The target is a helix-turn-helix domain-containing protein from Enterobacterales.

Target sequence: MYSLTPTEEVQRFLSLLDSGQTPSAAAKQAGLNPHEAILVRKLARLPIQSHQQNIPEKVIALRSQKLTHKQIAQQLGISQSYVNLILCKHRKHSPGN

Starting binder sequence: SSEAEELLRDHEEKMMMMGDWSDEEQVAYMKSMMDALETAMANEEDEEILEEMEEMYNILKGDVEEKEAEMN

Structure prediction before any mutation:
């Protein structure tokens, strides 16, 4: 038998997000995997607030300082895949499209 | 379609969050995301959305190949 009320983990996750922690750090500390964290946020209809806003801008700035994609990911606490996506979209947004 | 746009948003959130998880977990998440994209691309008619999904798929595919090569 398992709990049908995601009370403490969900409330802890939402509180950590509200305090400004990244979604990844909040989920890990609250005991939620990424699938659960996304589901909780969608069911609560909450916008992402007080977490790492302007991540695309920070990625672009760090890349201009010639940090590698992996270094950028480590510094910002995001996956290298997300860094790759941001930089790919930035190149496409440039006039060279 | 709104379903495809929601899928892309969900995948982007997973990509943002999974960096703190193990390499094995990240590969599993990426493969799951690729499977969902293949299905969604087969049903999507909007060329701009299809292009965005293909772009994400190719990024995930390359990252999976790189990470699996490192794991041997």

All structures and binding effects described here are computed, not measured.

## Step 1: Position 21

Q: The binder's loop residue W21 rests against target K28, N33 and P34. In what direction, if any, would W to Y at position 21 move predicted binding?

A: Upward, and the mutation is kept. Y21 retains those contacts and hydrogen-bonds to the backbone of target L32. Tyrosine probably suits this spot by combining an aromatic ring with a well-placed hydroxyl.

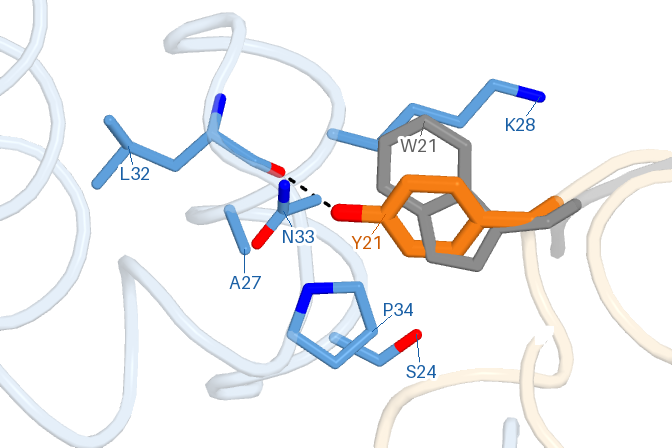
W to Y at position 21, with the old side chain gray, the new one orange, and target residues including K28, L32 and P34 blue. The close-ups each come from a single predicted structure, whose polar contacts are dashed; the description keeps to bonds found in a majority of the models.

## Step 2: Position 13

Q: In the binder's first helix, E13 touches target I38 and I48 and forms a salt bridge with R41. With E to Y at position 13, is the binder predicted to bind more tightly than the best design so far?

A: No, far more weakly, so E13 stays. The variant cannot be placed reliably on the target, plausibly because the charge pairing is lost.

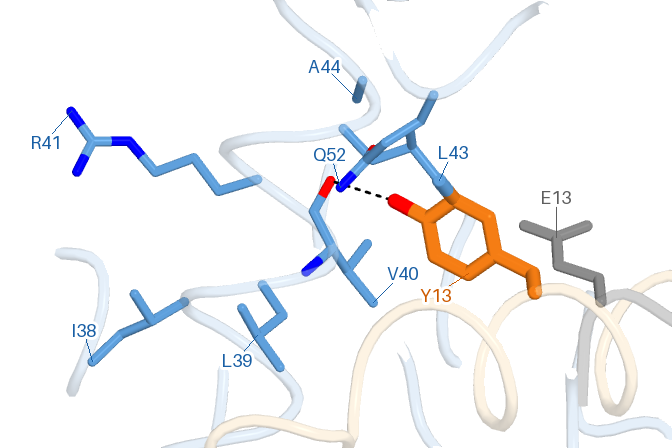
E to Y at position 13, with target I38 and R41.

## Step 3: Position 18

Q: M18, in the same binder helix, lies against target S79. Is predicted binding lower or higher after M to T at position 18?

A: Much lower, and M18 is retained. No dependable bound structure emerges. Short, branched threonine may lack the reach of methionine, and it is less favorable in a helix.

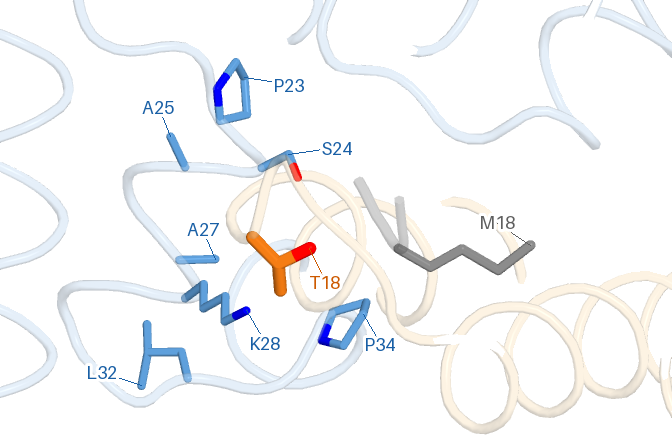
M to T at position 18, overlaid on the earlier pose, with target P23, S24 and K28.

## Step 4: Position 6

Q: Early in the first helix, binder E6 forms a salt bridge with target K42. Which way, if any, would E to Y at position 6 move computed binding?

A: Sharply downward, so E6 stays. The binding geometry becomes uncertain, perhaps because neutral tyrosine cannot offset the lysine's charge.

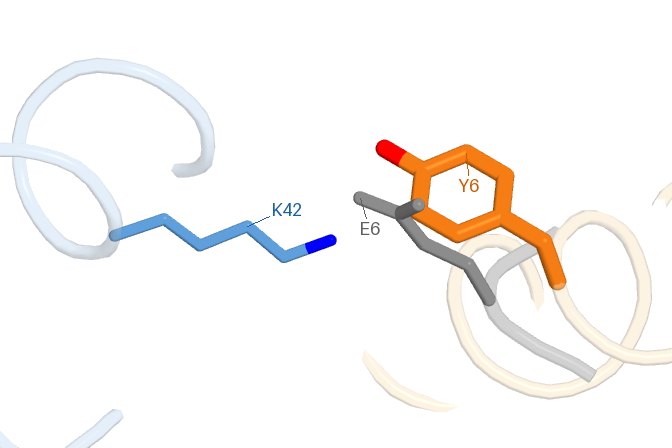
E to Y at position 6, with target K42.

## Step 5: Positions 13 and 15

Q: Binder E13 pairs with target R41, while nearby M15 touches target S81, Y82 and L85 and makes a backbone hydrogen bond to S79. Do E to D at position 13 and M to Q at position 15 tighten predicted binding?

A: No, it is far weaker, and both are dropped. The complex is poorly defined. Aspartate may be too short or glutamine too polar, but their effects cannot be separated.

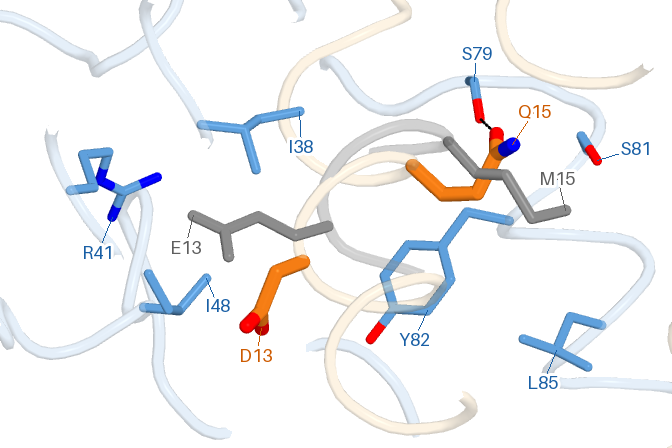
E to D at position 13 and M to Q at position 15, with target R41, Y82 and L85.

## Step 6: Positions 13 and 16

Q: Along the binder's first helix, E13 meets target R41 and M16 meets target Y82. Is modelled binding lower or higher after E to Q at position 13 and M to F at position 16?

A: Much lower, so neither is kept. No trustworthy placement results. All three replacements of E13 accompany losses, suggesting that both its charge and length matter, though the rigid phenylalanine could also be responsible here.

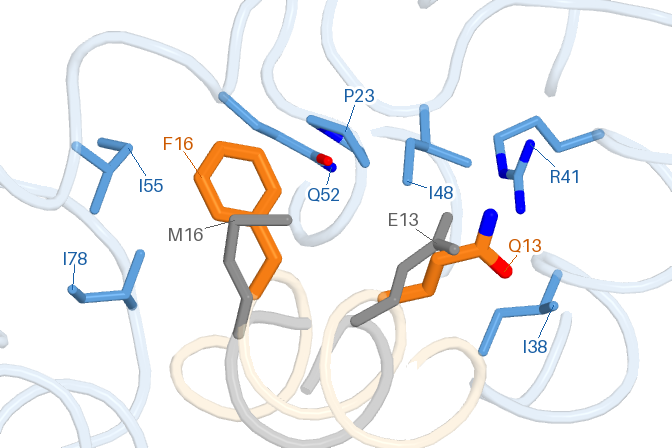
E to Q at position 13 and M to F at position 16, overlaid on the earlier pose, with target R41, I48 and I78.

## Step 7: Positions 11 and 14

Q: In the first helix, binder H11 has no lasting target contact, while K14 touches target P34 and I38 and hydrogen-bonds to H35. In what direction, if any, would H to N at position 11 and K to A at position 14 move predicted binding?

A: Upward, and both carry forward. N11 now hydrogen-bonds to target H35, which A14 and binder M33 also touch. Binder M16 reaches target Q49 and Y21 gains a hydrogen bond to the target's K28 backbone, while M17 loses target A37 and Y21 loses target N33. Removing a long, positive side chain may let the binder settle around H35, but neither mutation can be credited alone.

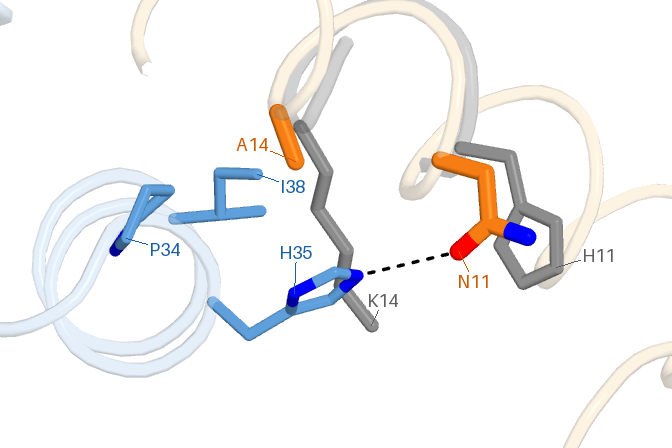
H to N at position 11 and K to A at position 14, with target P34, H35 and I38.

## Step 8: Position 12

Q: The binder's first-helix E12 lies against target Y82 and L85 and forms a salt bridge with K89. Is E to I at position 12 expected to give tighter binding than the best design so far?

A: No, much weaker, so E12 remains. The bound arrangement is unclear. Isoleucine offers nonpolar surface, but that probably cannot replace the charge pair.

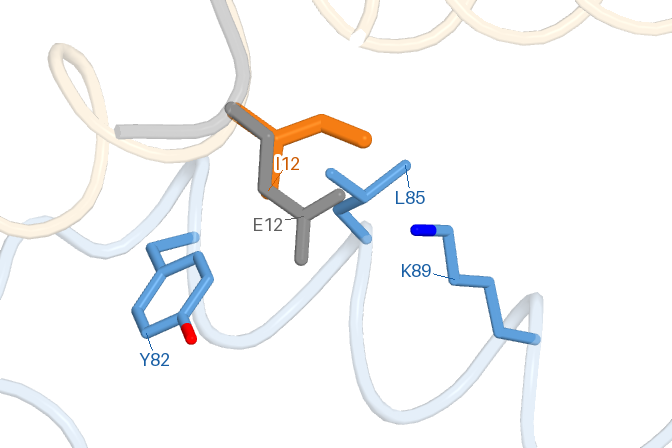
E to I at position 12, overlaid on the earlier pose, with target Y82, L85 and K89.

## Step 9: Position 20

Q: At the end of the first helix, binder D20 hydrogen-bonds to target S24 and the backbone of A25. Is predicted binding lower or higher after D to V at position 20?

A: Much higher, and V20 joins the best design so far. It sits against target S24 and K28 and makes a backbone hydrogen bond to K28, while binder Y21 regains target N33. A snug nonpolar fit and the new bond seem to outweigh aspartate's hydrogen bonds.

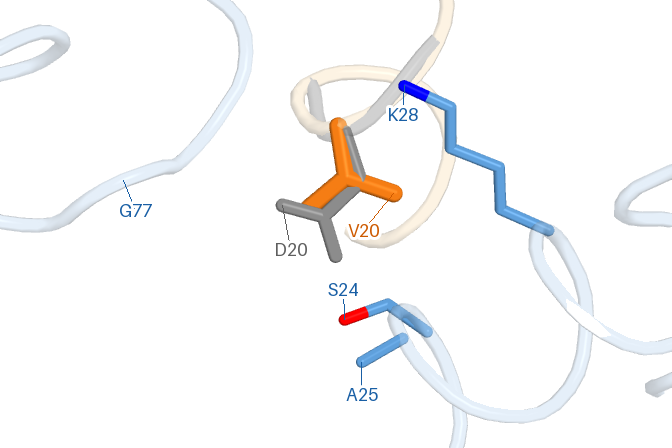
D to V at position 20, with target S24, A25 and K28.

## Step 10: Position 16

Q: Binder M16 now nestles among target Q49, S50, I78 and Y82. Which way, if any, would M to K at position 16 move computed binding?

A: Steeply downward, so M16 stays. The variant has no reliable placement, possibly because partly burying a charge here is costly.

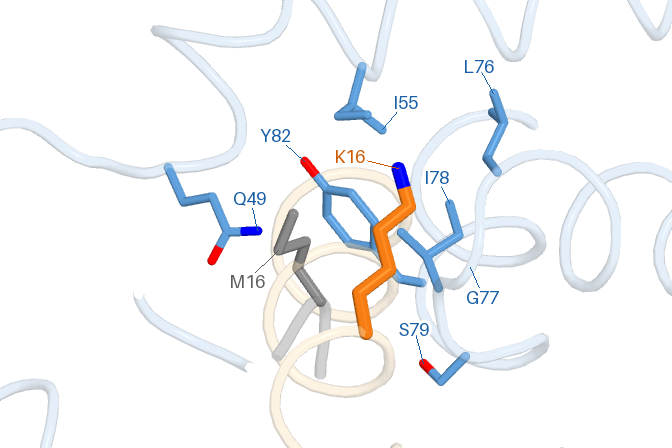
M to K at position 16, overlaid on the earlier pose, with target Q49, I78 and Y82.

## Step 11: Positions 12 and 55

Q: Binder E12 and third-helix E55 form salt bridges with target K89 and K92, respectively. Do E to D at position 12 and E to W at position 55 tighten predicted binding?

A: No, it is far weaker, and both are discarded. The complex is uncertain. Shortening one acid, replacing the other with a bulky ring, or both may disrupt pairing with these lysines.

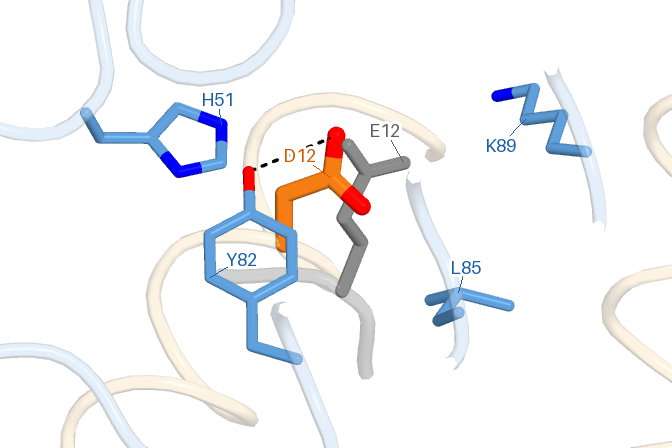
E to D at position 12, with target Y82, L85 and K89.

## Step 12: Positions 16 and 30

Q: Binder M16 contacts the patch around target I78 and Y82, while second-helix M30 only grazes target S81. Is modelled binding lower or higher after M to V at position 16 and M to H at position 30?

A: Much lower, and both methionines stay. No clear binding mode appears. Position 16 may need a long, flexible, nonpolar chain, which valine, lysine and phenylalanine each fail to supply, though H30 could contribute.

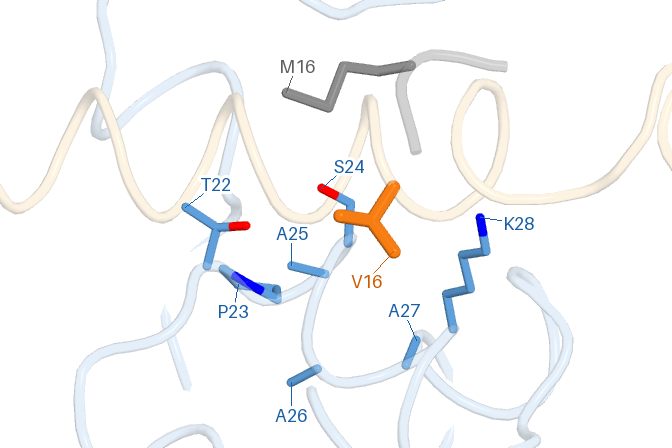
M to V at position 16, overlaid on the earlier pose, with target P23, S24 and A25.

## Step 13: Positions 19 and 52

Q: The binder's first-helix G19 brushes target I78 and S79, and its third-helix E52 brushes target K89. In what direction, if any, would G to N at position 19 and E to D at position 52 move predicted binding?

A: Far downward, so neither is kept. N19 touches target I78 and S79 and hydrogen-bonds to the G77 backbone. D52 forms a salt bridge with target K92, while binder E55 loses that bridge and meets target C88. Binder M17 loses target P23, and Y21 loses its hydrogen bond to target K28. The new contacts may come at the cost of more valuable ones.

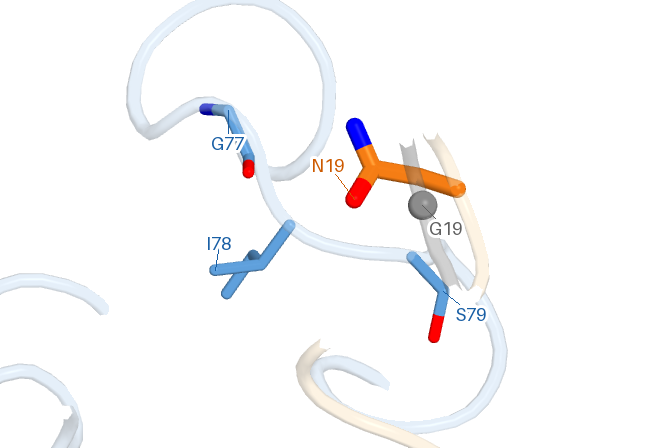
G to N at position 19, with target G77, I78 and S79.

## Step 14: Positions 17 and 29

Q: The binder's first-helix M17 touches target P23, S24 and I38, and its second-helix Y29 touches target N33 and P34. Do M to E at position 17 and Y to G at position 29 tighten computed binding?

A: No, it is much weaker, and both are dropped. The binder's placement is doubtful. Glutamate may suit this largely nonpolar patch poorly, while glycine removes a ring and may loosen the helix.

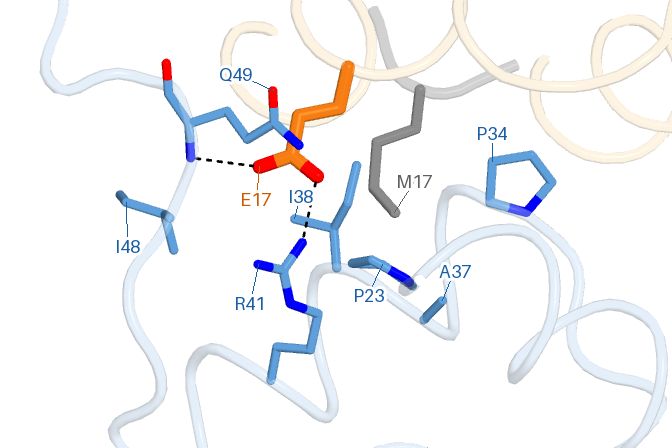
M to E at position 17, with target P23, P34 and I38.

## Step 15: Position 63

Q: In the third helix, binder D63 hydrogen-bonds to target S81 and N84. Is predicted binding lower or higher after D to M at position 63?

A: Much lower, so D63 remains. No convincing complex emerges, probably because methionine cannot reproduce those hydrogen bonds.

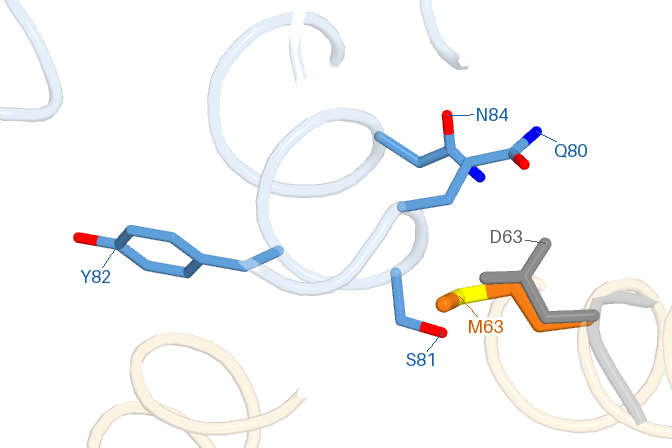
D to M at position 63, overlaid on the earlier pose, with target S81 and N84.

## Step 16: Position 21

Q: Binder Y21 touches target K28, N33 and P34 and hydrogen-bonds to the backbones of K28 and L32. Which way, if any, would Y to P at position 21 move modelled binding?

A: Strongly downward, so Y21 stays. The bound geometry is unresolved. Proline lacks the aromatic ring and hydroxyl, and may also distort the loop.

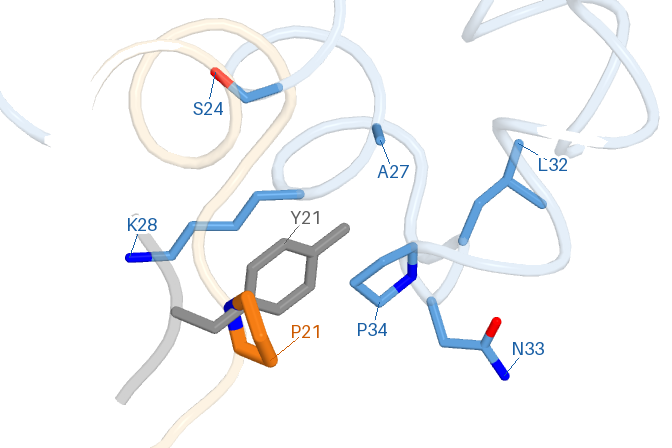
Y to P at position 21, overlaid on the earlier pose, with target K28, L32 and P34.

## Step 17: Position 21

Q: Binder Y21 still engages target K28, L32, N33 and P34. With Y to S at position 21, is the binder predicted to bind more tightly than the best design so far?

A: No, far more weakly, and Y21 is retained. The variant cannot be positioned with confidence. Serine has a hydroxyl but probably lacks the reach and broad surface that tyrosine and tryptophan offer.

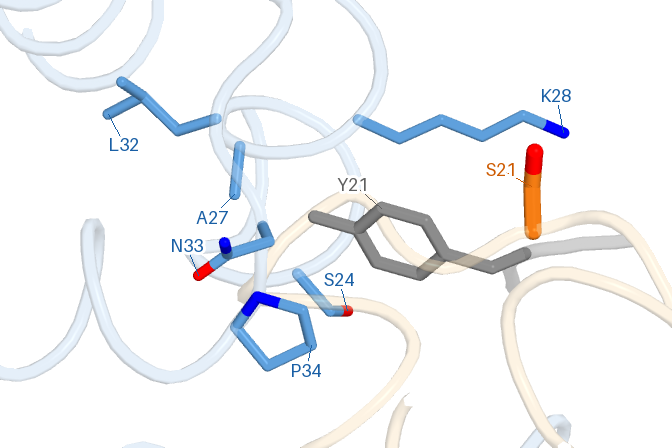
Y to S at position 21, overlaid on the earlier pose, with target K28, L32 and P34.

## What the predictions favor

The best design combines W to Y at position 21, H to N at position 11, K to A at position 14 and D to V at position 20. Its predicted binding is far better than that of the starting design.

Final sequence: SSEAEELLRDNEEAMMMMGVYSDEEQVAYMKSMMDALETAMANEEDEEILEEMEEMYNILKGDVEEKEAEMN

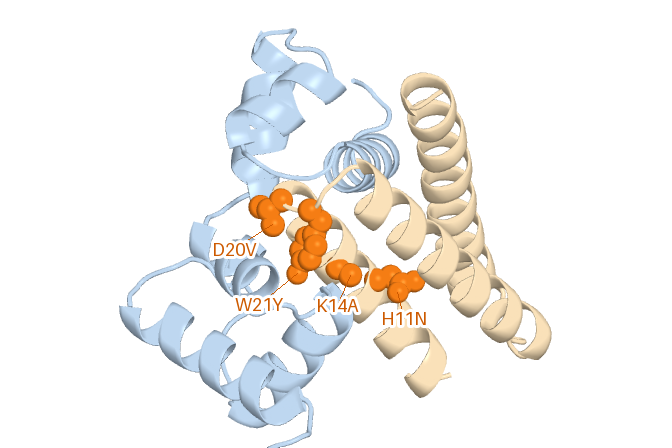
The final complex, with the target pale blue, the binder pale orange and side chains that differ from the start as orange spheres.

The predictions favor an interface carried by the binder's first helix and the following loop. Flexible, nonpolar methionines at positions 15 to 18 form its center, with the clearest evidence at 16 and 18. Valine is favored at 20 and tyrosine at 21, while asparagine at 11 and alanine at 14 are favored as a pair beside target H35.

Around this center, the predictions favor glutamates at binder positions 6, 12 and 13, facing target K42, K89 and R41, and aspartate at 63 to hydrogen-bond with target S81 and N84. They argue against removing these acids, placing a positive charge at 16, shortening 18 to threonine, losing the aromatic ring at 21, or adding contacts that displace established ones.